The starting design was a nanobody lying against a mostly helical surface of a DNA alkylation repair protein from Anaerococcus, with all three CDRs involved. The structures described here were computed, and every change in binding is a prediction rather than a measurement.

Target sequence: MFEIEEIENIFKNNANPPRAEKMAAYMRNKFDFYGIPAGKRSELTKPFLKEAKKEGAINWQLLTDLFSHNYREINYLGLDLLKTQSKLLSLSDFERLVGLASLRPWWDTIDNIDTIIGSLGLTNKDFEKKITTLARSENFWLRRIAIGHQRKYKEKTNTDILAKIIKINLSVTCKDKDEEFFIAKAIGWALREYSKTNPDWVRNFLTVENNRLPRLSTREASKYL

Starting nanobody: QVQLVETGGGLVQAGGSLRLSCAASGSTGRIIEMGWFRQAPGKEREFVATIILKVGITYYADSVKGRFTISRDNGKNMVYLQMHSLKPEDTAIYYCAAKIDHDGYYEEPTFYWGQGTQVTVSS

Modelled complex:
């Protein structure tokens, strides 16, 4: 098990302030960065993730500390650790995963956690109630997780749930332009991914729902049709 | 690089019809939506109609619904605006527009514009 201080020292020694400024600007300056690109970060963290893969239990306090850290590359290590240990997850961990997602939400972390949460739905009948509840959250990042949770399901996609969750979010009045944009994009992306498996279903959905779908969602969904 | 060329503008009497055409050339494979905007003298450019190319779904401004029809030509990268029941208030420069999706995951699509074609509706 590694300590956060050890990782902080490694990242500080590899910091690049000019790159950190560019990385922060790309995220609308919402986060501080060390300035470590993904490839180099992967090399630096590889030994720690190798050891974590051998562990038989998830350290939820460590994940919380990583996801809440002030530097975004540390939050990314939290994602990598969670992915490395994802086979240890069960449906009982659903609320803990939602908790991690809520700590410092932006598209870069949300769009990785959503399919991790979605993996719980492939093997558990009780998942549907939990994800439908998430689709109604006041927090639009959590609604985006619900919309996108089936992006890796391919042929196993439950189209009734996909349609239901999207329709729930078509009925919601968005609070601001960010919410409107990210929800519309999430809908478009979920449909675009499923169109790679069942394009006819997506064509029909777009036609039937055209009066309610945001124009952005329809544009994104149609990219591969 | 996408180039848009409009044709079909002109002078027409109120109640008359015109058909505008827009040809897209260049790197057209990333065009996801095409449409028409117009700008009357002294006014801001306003939305008229668009079509999502891959699925044919259309959108119209309220002011033109029922009078204008946007359509596409499969395989020719062409979009048309059929205008009927023209009114003097339809007088404007009509611009073809194309939205190009790009690799920036959370960036808004970029609009490309044609040079515009004049439509004049006399009373």
């Amino acid at each position: 098990m590694f300590e956060i201080e050890e990782i902080e020292n490694i990242f500080k020694n590899n910091a690049n302030p000019p790159r950190a400024e560019k990385m922060a600007a790309y995220m609308r300056n919402k986060f501080d960065f060390y300035g470590i690109p993904a490839g180099k970060r992967s090399e630096l963290t590889k030994p720690f993730l190798k050891e974590a893969k051998k562990e038989g239990a998830i350290n939820w306090q460590l994940l919380t500390d990583l996801f809440s850290h002030n530097y975004r590359e540390i939050n990314y290590l939290g994602l990598d650790l969670l992915k490395t240990q994802s086979k240890l997850l069960s449906l009982s961990d659903f609320e803990r995963l939602v908790g991690l997602a809520s700590l410092r939400p932006w598209w870069d972390t949300i769009d990785n956690i959503d399919t991790i949460i979605g993996s719980l739905g492939l093997t558990n009948k009780d998942f549907e109630k939990k994800i439908t509840t998430l689709a109604r959250s006041e927090n639009f990042w959590l609604r985006r997780i619900a919309i996108g949770h089936q992006r890796k399901y391919k042929e196993k996609t439950n189209t009734d749930i996909l349609a239901k969750i999207i329709k729930i979010n078509l009925s919601v009045t968005c609070k601001d332009k960010d919410e409107e944009f990210f929800i519309a994009k999430a809908i478009g992306w979920a449909l675009r991914e499923y169109s790679k498996t069942n394009p006819d279903w997506v064509r029909n959905f777009l036609t039937v729902e055209n009066n309610r779908l945001p124009r952005l969602s329809t544009r994104e969904a149609s990219k591969y049709l | 690089q996408v180039q848009l060329v409009e044709t079909g503008g002109g002078l027409v009497q109120a109640g008359g019809s015109l058909r505008l055409s827009c040809a897209a050339s260049g790197s057209t494979g990333r065009i996801i939506e095409m449409g028409w905007f117009r700008q009357a003298p002294g006014k801001e450019r306003e939305f008229v109609a668009t079509i999502i190319l891959k699925v044919g779904i259309t959108y119209y401004a309220d002011s033109v619904k029922g009078r204008f029809t946007i359509s596409r030509d499969n395989g020719k990268n062409m979009v048309y605006l059929q205008m009927h029941s023209l009114k003097p208030e339809d007088t404007a420069i009509y611009y073809c527009a194309a939205k190009i999706d790009h690799d920036g995951y959370y960036e808004e699509p970029t609009f490309y514009w044609g040079q515009g074609t004049q439509v004049t509706v006399s009373s």

Residues are numbered sequentially along each chain, not by an antibody scheme, and all mutations are in the nanobody.

The target's Arg219 was surrounded by the binder's Ile32, Glu33, Ile52 and Lys99, with Glu33 forming salt bridges to both it and target Arg215. In CDR2, Val55 rested on target Ser222, and Ile57 on target Leu206 and Asn210. In CDR3, Asp101 paired with target Lys223, while Tyr105 and Tyr106 reached an aromatic patch around target Trp107.

The first variant combined Glu33 to Arg, Lys54 to Leu, Tyr59 to Pro and Pro109 to Ala, and was predicted to weaken binding. It could not be placed reliably on the target. Reversing the charge beside two target arginines is one plausible cause, and a proline disturbing the strand at position 59 is another.

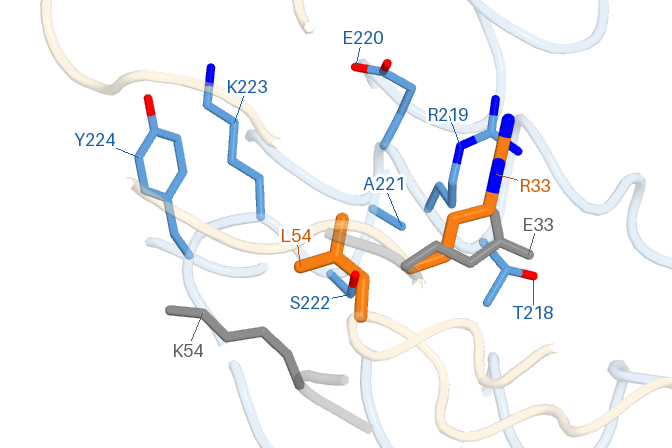
Glu33 to Arg and Lys54 to Leu overlaid on the earlier pose near target Arg219 and Ser222, with old side chains gray, new ones orange and target residues blue. Only one of the repeated predictions is pictured each time, with dashes for its possible hydrogen bonds; only those that persist from model to model count as bonds in the text.

Ile32 to Thr, in CDR1, strengthened predicted binding. The smaller, more polar threonine lay against target Arg219 just as isoleucine had, while the binder's Tyr105 lost contact with target Trp107 and Asp111. These contacts do not explain the gain. This variant became the template, the best design so far, on which further mutations were made.

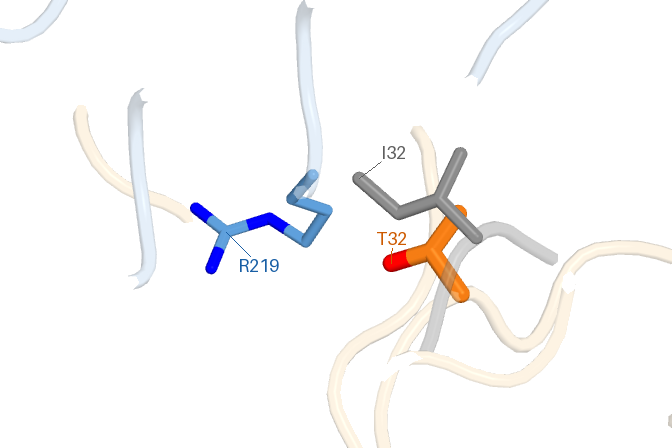
Ile32 to Thr beside target Arg219.

Changing Asp101 to Asn in CDR3 was predicted to weaken binding. Aspartate had formed a salt bridge with target Lys223, whereas the neutral amide only grazed target Arg219 and Glu220. The two side chains are similar in size, so the charge probably mattered. Tyr105 regained its contact with target Trp107, apparently without compensating.

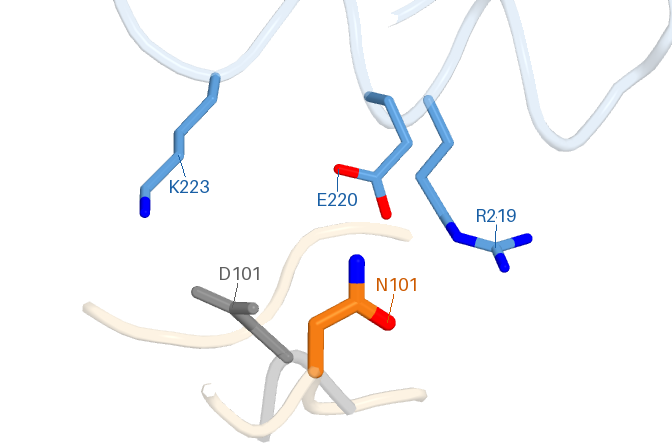
Asp101 to Asn with target Arg219, Glu220 and Lys223.

Next came Thr50 to Trp, Ile52 to Trp, Ile57 to Leu and Tyr106 to Phe, which together greatly weakened predicted binding. No dependable pose emerged. Ile52 had fitted against target Thr218 and Arg219, with Thr50 just reaching target Arg215, so two tryptophans may have crowded that helix. The other two mutations could also have contributed.

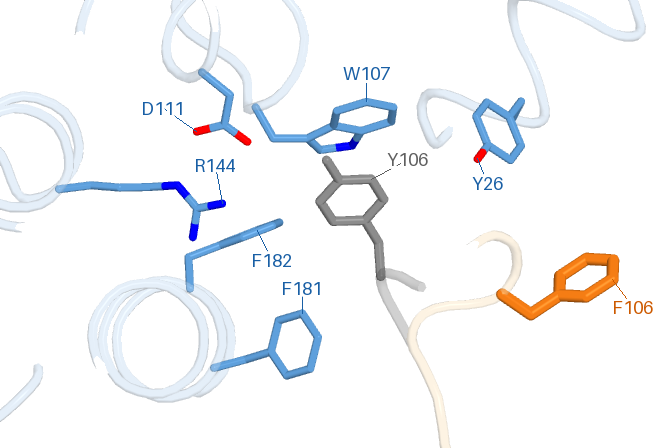
Tyr106 to Phe overlaid on the earlier pose, among target Tyr26, Trp107, Phe181 and Phe182.

On its own, Glu33 to Trp was predicted to weaken binding sharply. The model gave no clear placement, but a bulky, neutral indole cannot replace the salt bridges from this CDR1 position to target Arg215 and Arg219.

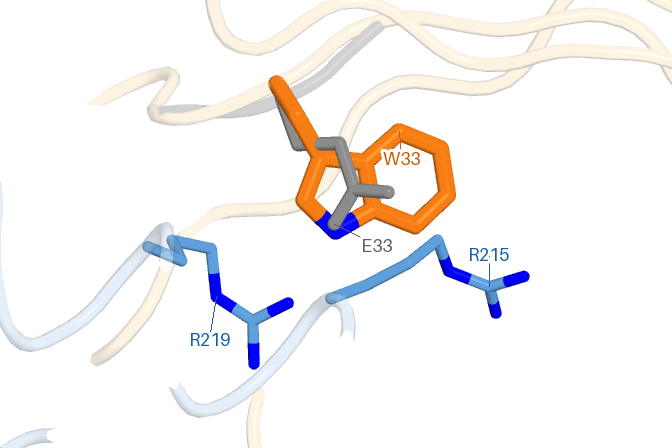
Glu33 to Trp superimposed on the earlier pose beside target Arg215 and Arg219.

A variant carrying Glu33 to Asp, Tyr105 to Trp, Tyr106 to Met and Glu108 to Ile had much weaker predicted binding. Its pose was uncertain. Aspartate kept the charge at position 33 but shortened its reach, and isoleucine removed the acid through which Glu108 had paired with target Arg219 in the template. Those effects cannot be separated from the loss of both CDR3 tyrosines.

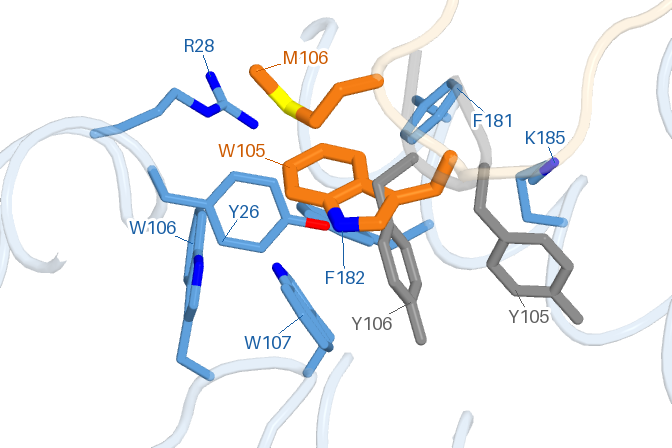
Tyr105 to Trp and Tyr106 to Met near target Trp107, Phe182 and Lys185.

Together, Ile52 to Met, Tyr59 to Leu, Tyr106 to His and Glu107 to Asp were predicted to weaken binding. Met52 kept the isoleucine's contacts and also reached target Arg215, but Leu59 lacked the hydroxyl for a hydrogen bond to target Thr218. His106 stayed on target Trp107, trading contact with target Phe182 for a hydrogen bond to target Tyr26, and Asp107 gained a backbone hydrogen bond with target Lys185. Elsewhere, Ile57 came off target Leu206. The losses around CDR2 may have outweighed the gains.

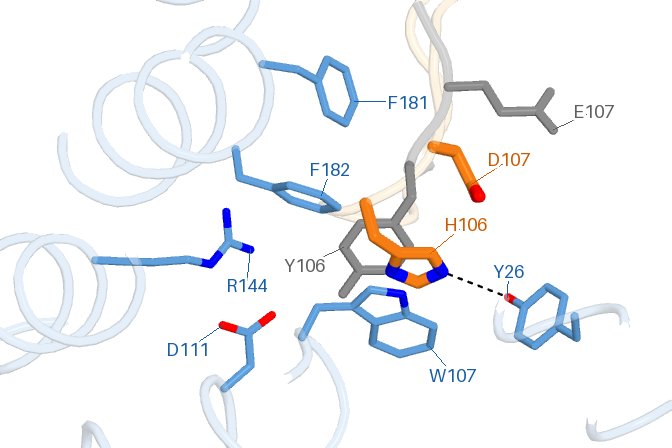
Tyr106 to His and Glu107 to Asp with target Tyr26, Trp107, Phe181 and Phe182.

Val55 to Thr caused a large drop in predicted binding. This CDR2 valine had sat against target Ser222, and the variant had no trustworthy pose. Threonine has nearly the same shape but swaps a methyl for a hydroxyl, which suggests that the contact depended on a nonpolar side chain.

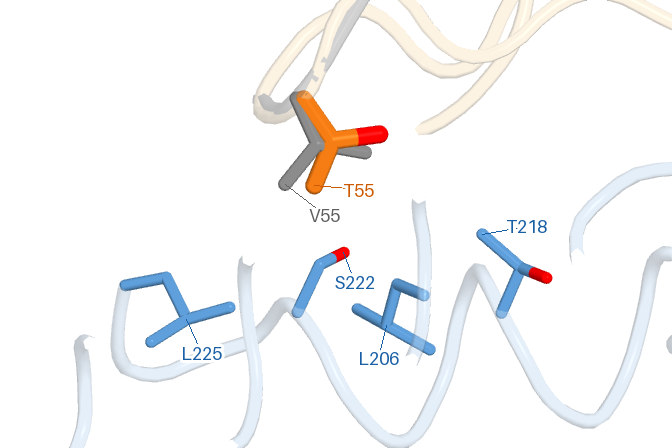
Val55 to Thr laid onto the earlier pose near target Thr218, Ser222 and Leu225.

With Tyr105 to Asp, predicted binding was essentially unchanged, and the template kept its tyrosine. Both residues made a backbone hydrogen bond with target Lys185. A contact that does not need the ring would explain why such a different side chain was tolerated.

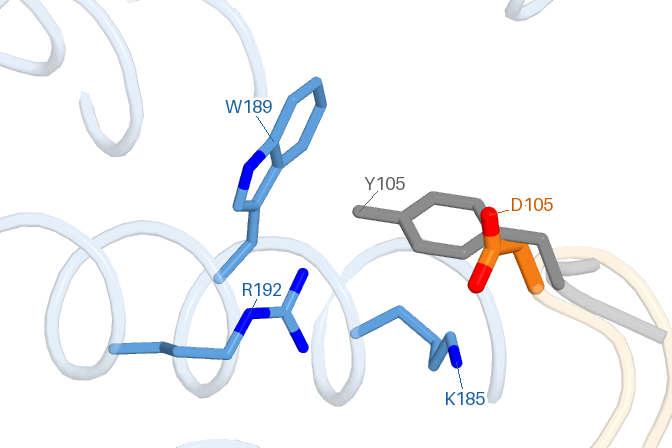
Tyr105 to Asp with target Lys185, Trp189 and Arg192.

Back in CDR2, Ile57 to Thr was predicted to weaken binding severely. Isoleucine had covered target Leu206 and Asn210. The new contacts could not be established, but a shorter, polar side chain would probably make a poorer partner for that leucine.

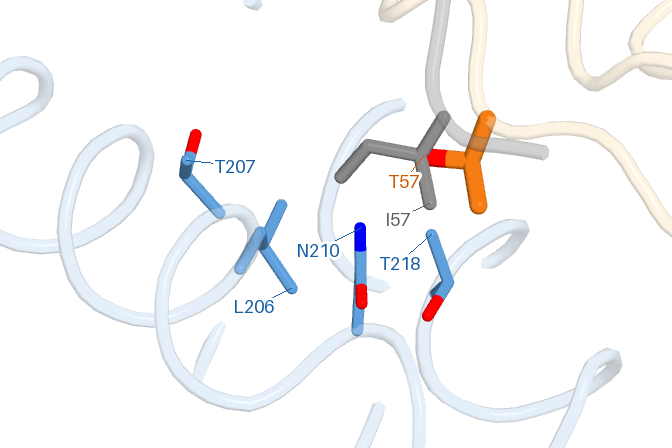
Ile57 to Thr near target Leu206, Thr207 and Asn210.

Combining Glu33 to Asp, Thr50 to Ala, Tyr105 to Phe and Tyr106 to Phe weakened predicted binding. The placement was again unreliable. Both aromatic rings survived, so a shorter acid struggling to span target Arg215 and Arg219 is a reasonable suspect, although the variant also lost three hydroxyls and Asp33 was never tested alone.

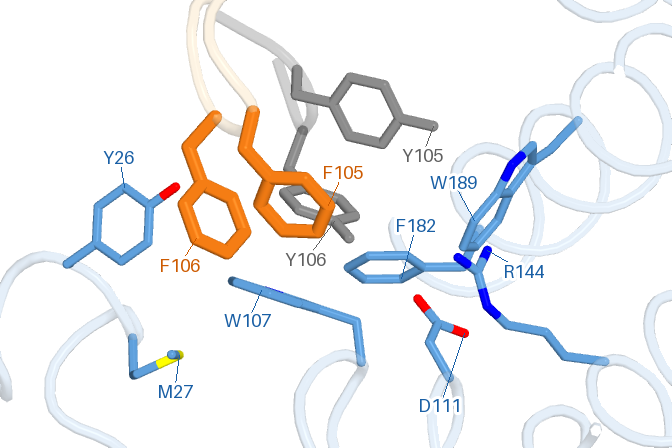
Tyr105 to Phe and Tyr106 to Phe overlaid on the earlier pose near target Tyr26, Trp107, Phe182 and Trp189.

Glu33 to Arg, this time alone, was predicted to weaken binding greatly. No convincing complex was found. The mutation put a positive charge where an acid had bridged target Arg215 and Arg219, presumably turning attraction into repulsion.

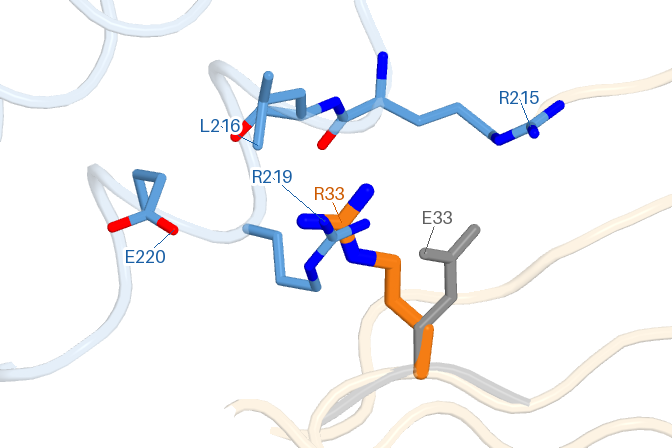
Glu33 to Arg superimposed on the earlier pose beside target Arg215 and Arg219.

Lys99 to Ile, at the start of CDR3, greatly strengthened predicted binding. Lysine had held a positive charge close to target Arg219, whereas isoleucine nestled against that residue with no charge, probably relieving the repulsion. The binder's Asp101 also switched its salt bridge from target Lys223 to Arg219, and Tyr105 returned to target Trp107, although hydrogen bonds to target Thr218 and Lys185 were lost. The template now carried Thr32 and Ile99.

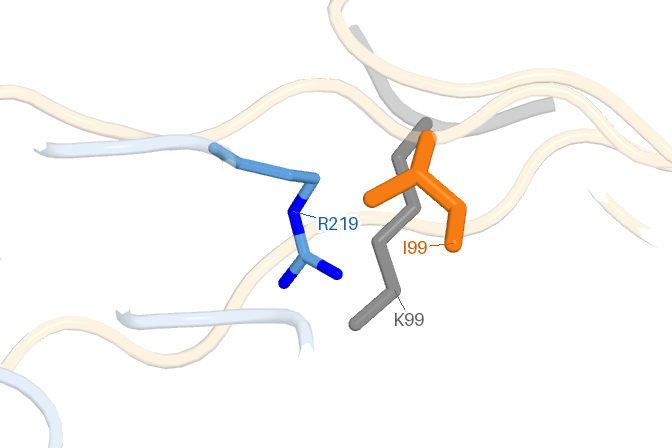
Lys99 to Ile beside target Arg219.

Further along CDR3, Tyr105 to Pro, Tyr106 to His, Glu108 to Gly and Pro109 to Tyr were jointly predicted to strengthen binding. Pro105 left target Trp107, kept contact with target Trp189 and added a backbone hydrogen bond to target Arg144. Tyr106 had lain against target Arg28, Phe181 and Phe182, while His106 met target Trp107 and hydrogen-bonded to target Tyr26. Gly108 and Tyr109 made only glancing contact, but the unchanged Glu107 gained hydrogen bonds to target Tyr26 and Lys185. Moving a proline and adding a glycine may have let the loop settle better, though no single mutation can take the credit. All four entered the template.

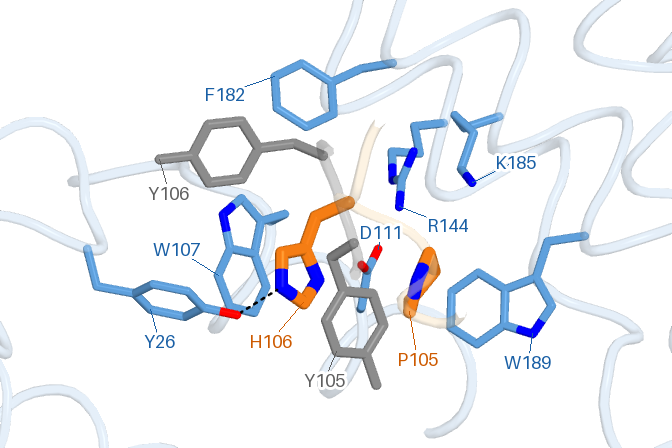
Tyr105 to Pro and Tyr106 to His with target Tyr26, Trp107, Arg144 and Trp189.

Pro105 to Glu left predicted binding about the same and was not kept. Glutamate preserved the contacts with target Arg144 and Trp189 and added a salt bridge to target Arg192, while the binder's Asp103 paired with target Lys223. However, it also sat near target Glu220, where repulsion may have cancelled those gains.

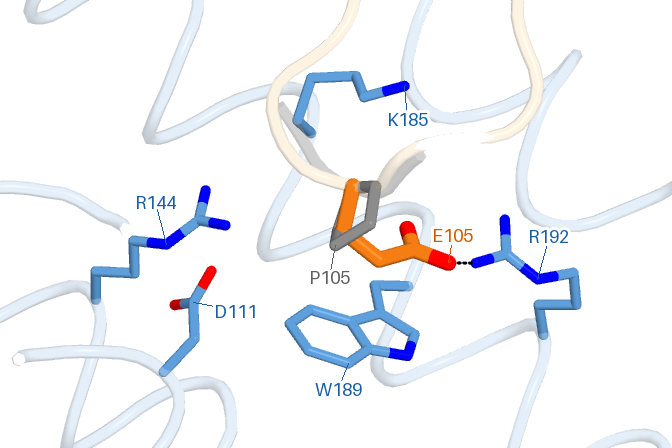
Pro105 to Glu with target Arg144, Trp189 and Arg192.

The best design overall therefore carried Ile32 to Thr, Lys99 to Ile, Tyr105 to Pro, Tyr106 to His, Glu108 to Gly and Pro109 to Tyr. It was predicted to bind far more strongly than the starting nanobody, with a confidently modelled interface.

Final nanobody: QVQLVETGGGLVQAGGSLRLSCAASGSTGRITEMGWFRQAPGKEREFVATIILKVGITYYADSVKGRFTISRDNGKNMVYLQMHSLKPEDTAIYYCAAIIDHDGPHEGYTFYWGQGTQVTVSS

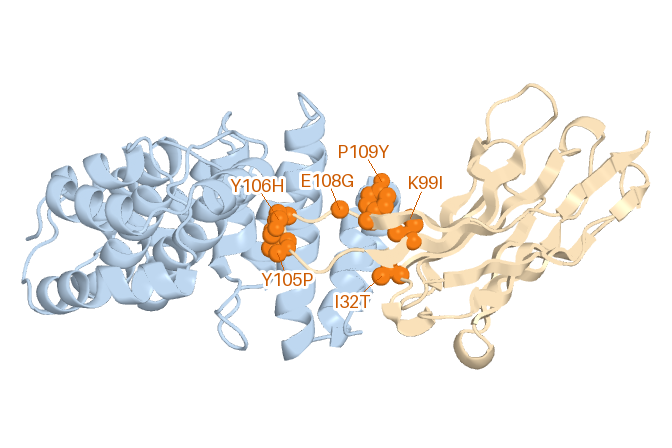
The whole final complex, with the target pale blue, the nanobody pale orange and side chains that differ from the start as orange spheres.

Against this target, the predictions favor a binder built around the target's Arg215 and Arg219. On the nanobody, that means glutamate at 33 to bridge both, aspartate at 101, threonine at 32 and a nonpolar side chain such as isoleucine at 99. In CDR2 they favor keeping Val55 and Ile57 hydrophobic, and probably retaining Ile52 and Tyr59, which were only changed in combinations. In CDR3 they favor a loop that hydrogen-bonds to target Tyr26, Arg144 and Lys185. Binder position 105 accepted quite different side chains, while His106 appeared in both a weaker and a stronger predicted binder, so its own contribution is unresolved. The things to avoid are positive charge at 33 or 99, a bulky neutral residue at 33, loss of the charge at 101, and polar replacements such as threonine at 55 or 57.